# Designing a minibinder for a Microbacterium protein

The target is a protein-tyrosine-phosphatase-like N-terminal domain-containing protein from Microbacterium.

Target sequence: MNAHRGQDGLLSPDLVLHRAAERLAHQFTGTVNEETVERVVFESYTALARTAAVTTHLPTVAEKFARDRLTAAS

Starting binder: PSSKDYKKKIKALLKQLKEQYAKISSDEEVIKEIEELSKEAKKSNLSPSREEFAAALVEVAIEHPEEVPSILKDLKVFFKQ

Modelled complex:
């Protein structure tokens, strides 16, 4: 609907989280499939967003949280 | 995990952050802020999920010293909730 925003703005959280999921999928190759890694990353972000007072580092924290969860499950 | 477990973790992580940051910076104001945050974390009544988030922020600061001032600003907002 509103198109004047353009594509020169900030990256969406989804794009940043997909890149985080790709990094983690590489780290967990052969241990956790990519679909599961991506699900854990997005679940971590969603859960953190519900309680976050500040969002400056939210995607980075979500990646950290997902890595810890995946490590514990390995 | 209980809120007590996360408070102990946050306190230990903040001590580690202070020690590591002091090796690479002489900014006494930042170092004092880390000490003050450790005291605030002990007094805080954050939910377990918010405490987990705070612990993760401190871990990020340890891994990325260049982000320490920004992360401390976030933590101050967080503990003053």

All structures and binding changes here are computed predictions, not measurements.

## L to A at position 57

The starting binder is our template, the best design so far. The model cannot place it reliably, so its L57 has no assignable contacts. Trimming this residue to A is expected to lower affinity. The variant's placement is also uncertain, leaving the drop unexplained.

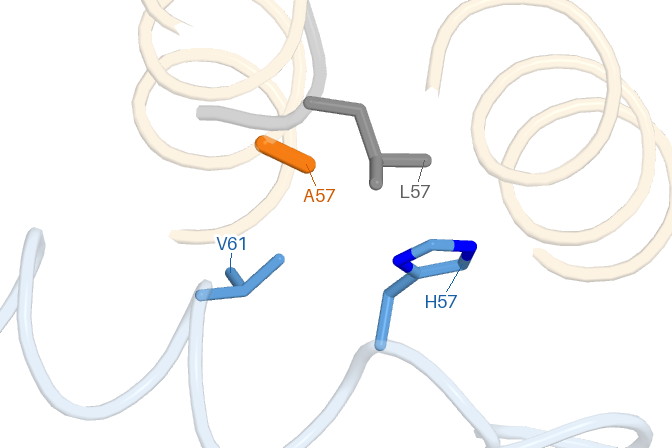
L to A at position 57 near target H57 and V61, with the old side chain gray, the new one orange and target residues blue. Only one of the repeated predictions is pictured each time, with dashes for its possible hydrogen bonds; only those that persist from model to model count as bonds in the text.

## Q to N at position 81

This swap shortens the binder's last residue, which has no established partner. Computed binding is essentially unaltered. There is still no dependable pose, and the template stays.

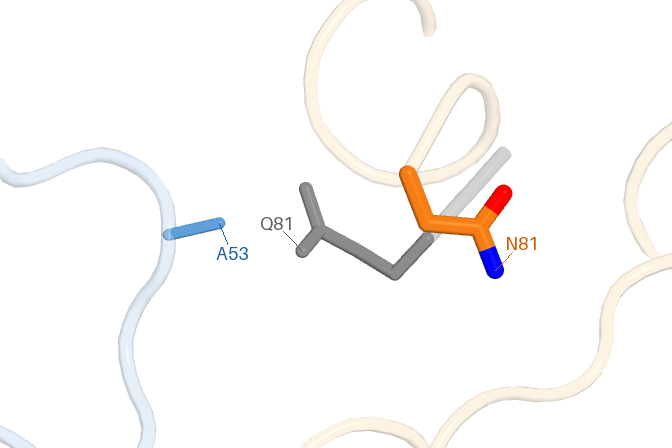
Q to N at position 81, with target A53.

## F to Q at position 53

F53, in the binder's third helix, likewise has no known contacts. With Q here, we'd expect much stronger binding, and this variant becomes the template. A credible pose appears, with Q53 resting against target L48 and hydrogen bonding to T51. Q probably suits this spot by combining a greasy stem with a polar tip.

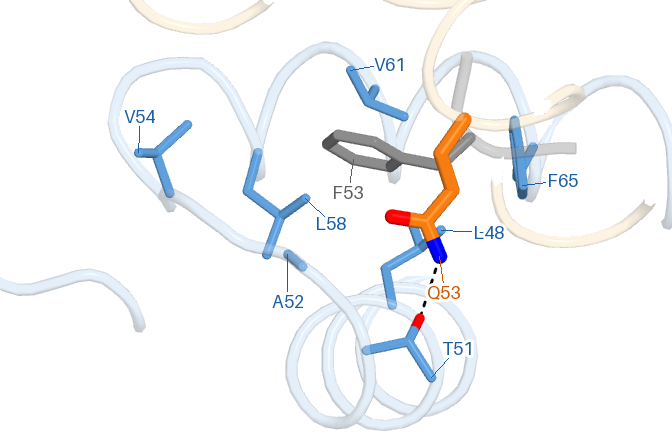
F to Q at position 53, among target L48, T51, A52, V54, L58, V61 and F65.

## A to R at 56, E to K at 59, S to V at 70

Binder A56 touches target V61 and F65, E59 forms a salt bridge with target K64, and S70 hydrogen bonds to target H57. After the three swaps, the binder is predicted to hold on far more loosely. It has no reliable pose, and the template stays. Positive charges near K64 may be to blame, though the effects cannot be separated.

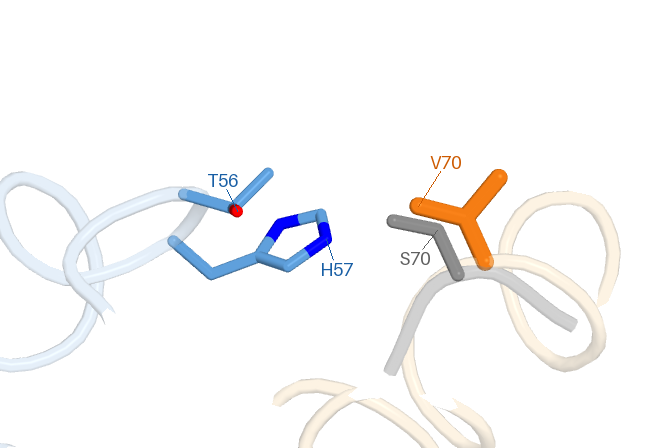
S to V at position 70, overlaid on the earlier pose beside target T56 and H57.

## E to L at 52, Q to Y at 53, V to Y at 77

Binder E52 leans on target F65, Q53 meets L48 and T51, and V77 touches A53 and V54. The model suggests these swaps lower affinity, so we drop them. Y53 reaches target L48, A52, L58 and V61 but gives up the T51 hydrogen bond, while binder A56 loses V61. The added bulk may disturb the helix's seating.

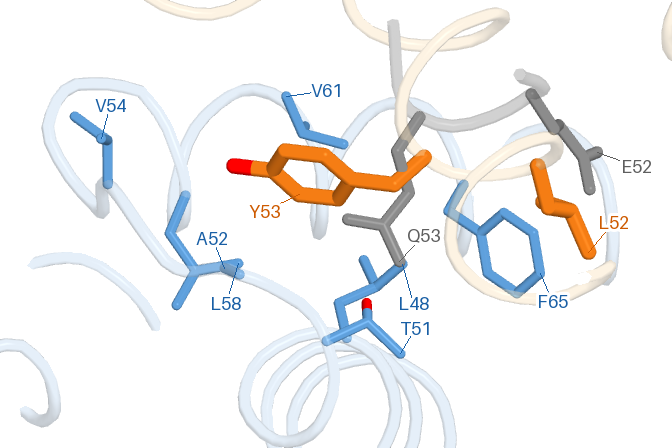
Q to Y at 53 and E to L at 52, with target residues including L48, T51, V61 and F65.

## E to T at position 59

This swap replaces the binder's salt-bridge partner for target K64 with a short, neutral residue. The predicted effect on affinity is severely detrimental, and E59 stays. The pose becomes uncertain, as in the variant carrying K59, suggesting that the charge pair helps anchor the binder.

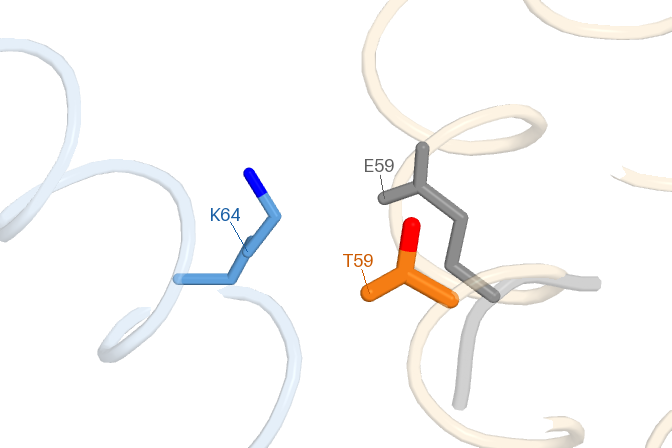
E to T at position 59, beside target K64.

## R to N at position 50

Binder R50 lies against target T51 and hydrogen bonds to its backbone. Swapping it for N is expected to lower affinity, so R stays. N50 keeps the bond but loses the packing, perhaps for lack of reach. Elsewhere, target H57 loses binder E67 and gains a hydrogen bond from D74.

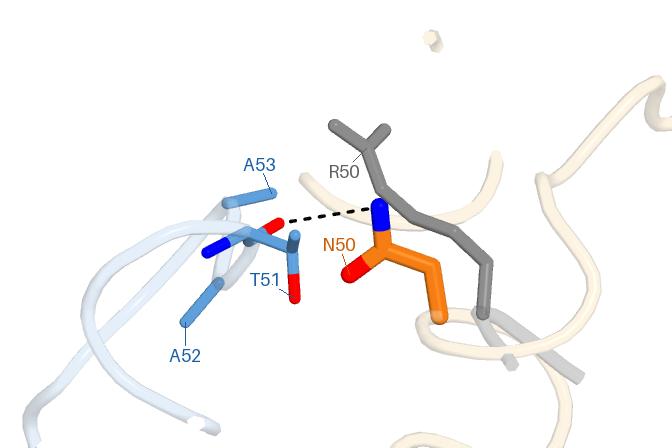
R to N at position 50, with target T51, A52 and A53.

## E to W at position 67

E67, in the binder's fourth helix, rests against target H57. Computed binding with W is much tighter, giving a new template. W67 keeps the same partner and also lies against target T60. Its broad ring probably covers the histidine better than a flexible acid can.

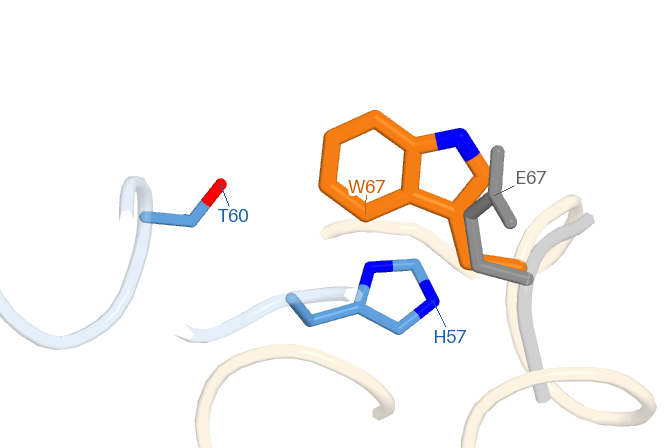
E to W at position 67, beside target H57 and T60.

## Q to L at 53, A to W at 56, F to Y at 78

Binder Q53 hydrogen bonds to target T51 and the L48 backbone, A56 touches V61 and F65, and F78 meets A53 and V54. For this variant we'd expect weaker binding, so the template stands. L53 cannot make those bonds, and W56 trades target F65 for K64 and D68. New bonds from Y78 to the target backbone apparently do not compensate.

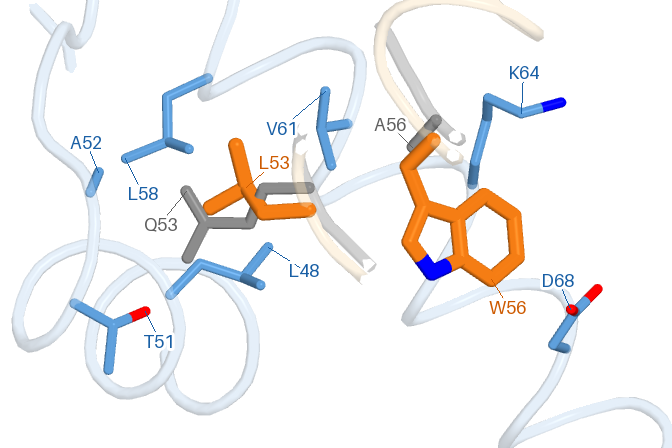
Q to L at 53 and A to W at 56, with target residues including L48, T51, V61, K64 and D68.

## S to F at 49, V to S at 77, F to I at 78

Binder S49 hydrogen bonds to target T51, V77 touches V54, and F78 touches A53 and V54. After these swaps, the modelled grip is tighter, and all three enter the template. F49 spreads across target A47, L48, T51 and F65, while S77 and I78 only graze A53. Binder K9 and E52 gain salt bridges to target D68 and R69. Burying the new ring is a plausible benefit, though no variant isolates it.

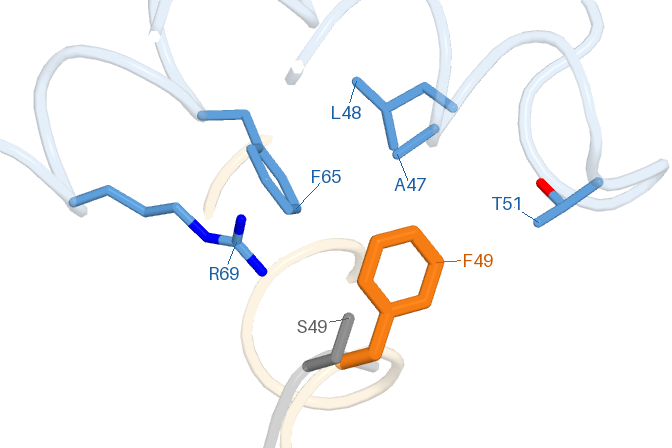
S to F at position 49, with the old binder overlaid on the new pose near target A47, L48, T51, F65 and R69.

## F to E at 49, L to H at 57, W to F at 67

Binder F49 covers the patch around target L48 and F65, L57 touches V54 and V61, and W67 meets H57 and T60. The model puts this variant's affinity far lower, and we discard it. E49 only brushes target A47 and F65, and the binder's new H57 loses V54, although F67 keeps its partners and adds T56. Polar groups on greasy surfaces are the likely cost.

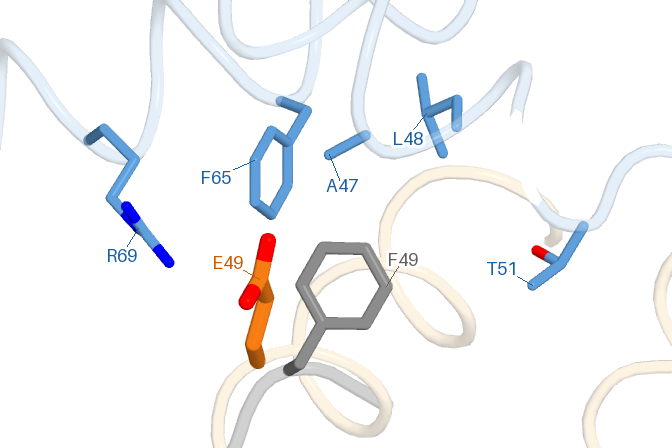
F to E at position 49, with target A47, L48, T51, F65 and R69.

## P to L at 48, S to D at 70, D to N at 74

Binder P48 has no steady partner, S70 touches target T56, and D74 lies along A53 to T55, hydrogen bonding to T55. The predicted effect on affinity is beneficial, making this the template.

The pose shifts. Binder L48 stays out of steady contact, D70 adds target H57, and N74 bonds to the backbone of A53 and V54. Binder R50 now bonds to the target's A47 backbone, and Q53 sits against A47, L48 and F65. Unlike D, N can donate hydrogen bonds, which may suit the target loop, but the three swaps share the credit.

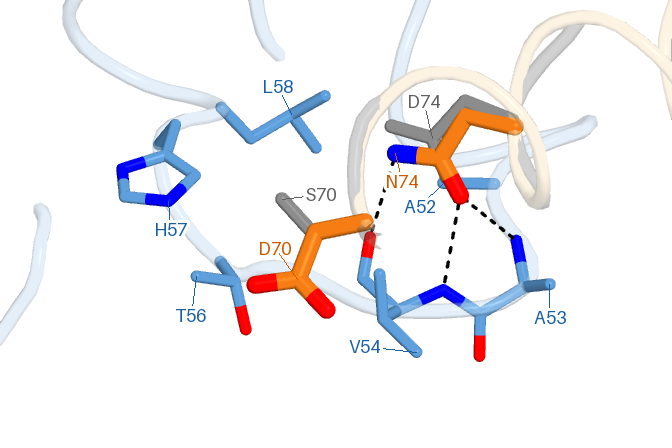
D to N at 74 and S to D at 70, with the old binder overlaid on the new pose near target A52, A53, V54, T56, H57 and L58.

## D to K at 5, I to D at 24, A to T at 56

D5 and I24, in the binder's first helix, make no lasting target contact, while A56 touches target F65. These swaps are expected to lower affinity and are not kept. T56 adds target K64, but binder Q53 loses A47. Crowding at 56 or a less stable first helix could be responsible; the contacts do not settle it.

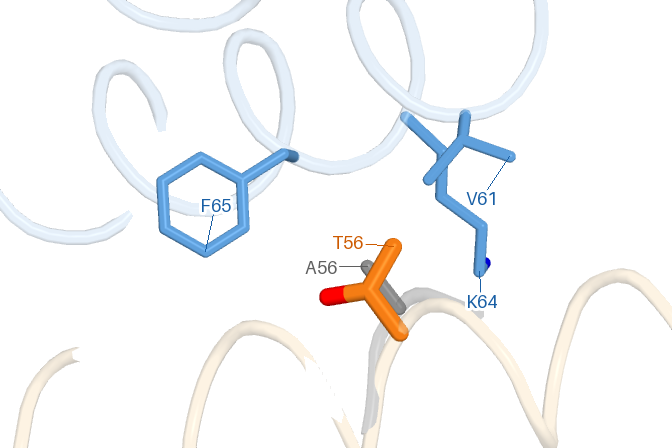
A to T at position 56, with target V61, K64 and F65.

## L to Y at 57, W to Y at 67, D to A at 70

Binder L57 touches target V61, W67 meets H57 and T60, and D70 meets T56 and H57. Computed binding is about the same, so the template stays. Y57 adds target L48 and L58, Y67 keeps both partners, and A70 retains only T56. Each swap may be tolerated, or gains and losses may cancel.

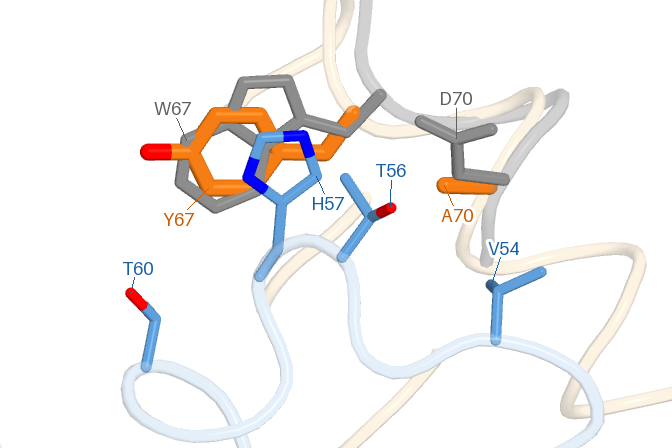
D to A at 70 and W to Y at 67, with target V54, T56, H57 and T60.

## Q to N at 53, A to M at 56, N to Q at 74

Binder Q53 and A56 both touch target F65, while N74 bonds to the target loop's backbone. We'd expect this variant to bind far more weakly, and the template stands. No trustworthy pose remains. Both amides keep their chemistry but change length, so reach may matter, as may the bulk of M56.

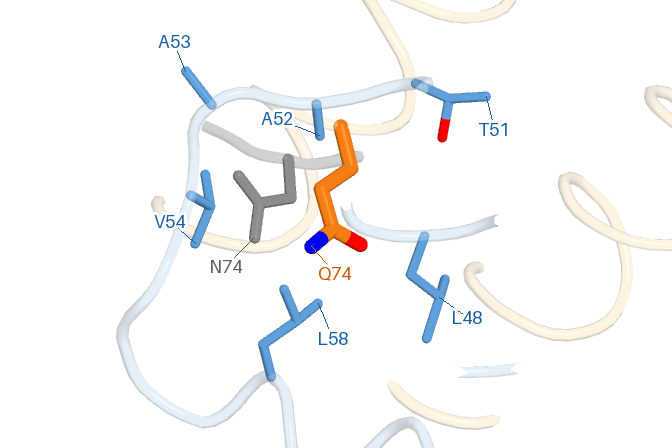
N to Q at position 74, with target L48, T51, A52, A53, V54 and L58.

## R to N at 50, Q to I at 53, E to N at 59

Binder R50 bonds to the target's A47 backbone, Q53 touches A47, L48 and F65, and E59 pairs with K64. After these swaps, the predicted hold is far looser, so none is kept. N50 loses steady contact, I53 loses A47, and N59 touches K64 without a salt bridge. This echoes the earlier single swaps at 50 and 59.

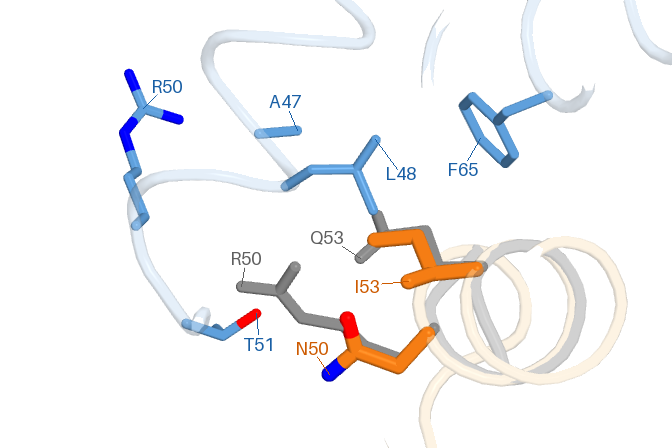
Q to I at 53 and R to N at 50, with target A47, L48, R50, T51 and F65.

## What the predictions favor

The best design carries L48, F49, Q53, W67, D70, N74, S77 and I78. It has a confidently modelled interface and is predicted to bind far better than the starting binder.

Final binder: PSSKDYKKKIKALLKQLKEQYAKISSDEEVIKEIEELSKEAKKSNLSLFREEQAAALVEVAIEHPEWVPDILKNLKSIFKQ

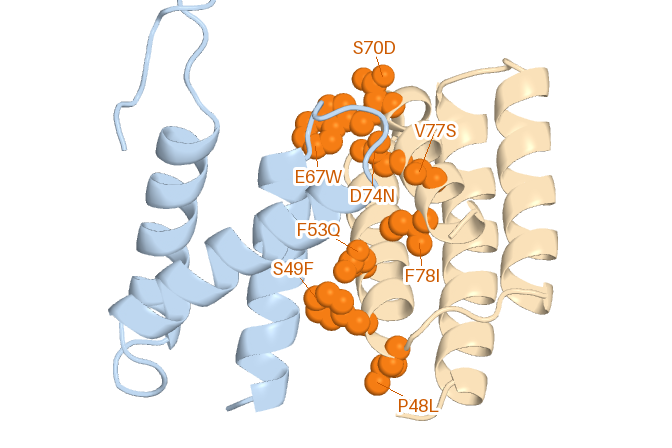
The final complex, with the target pale blue, the binder pale orange and changed side chains as orange spheres.

On the binder's third helix, the predictions favor a nonpolar face against target A47, L48, V61 and F65: an aromatic at 49, a small A at 56, and hydrophobic residues at 57 and 60. Q is the preferred residue at 53, alongside a long R at 50 reaching the target backbone and an acidic E at 59 for target K64.

On the fourth helix, they favor an aromatic at 67 against target H57 and T60, and N at 74 bonding to the backbone of A53 and V54. Binder S77 bonds to the target's T51 backbone, while position 70 appears less demanding.

The predictions argue against removing the acid at 59 or shortening R50. Based only on combined swaps, they also discourage enlarging A56, moving away from Q53, and putting polar residues at 49 and 57.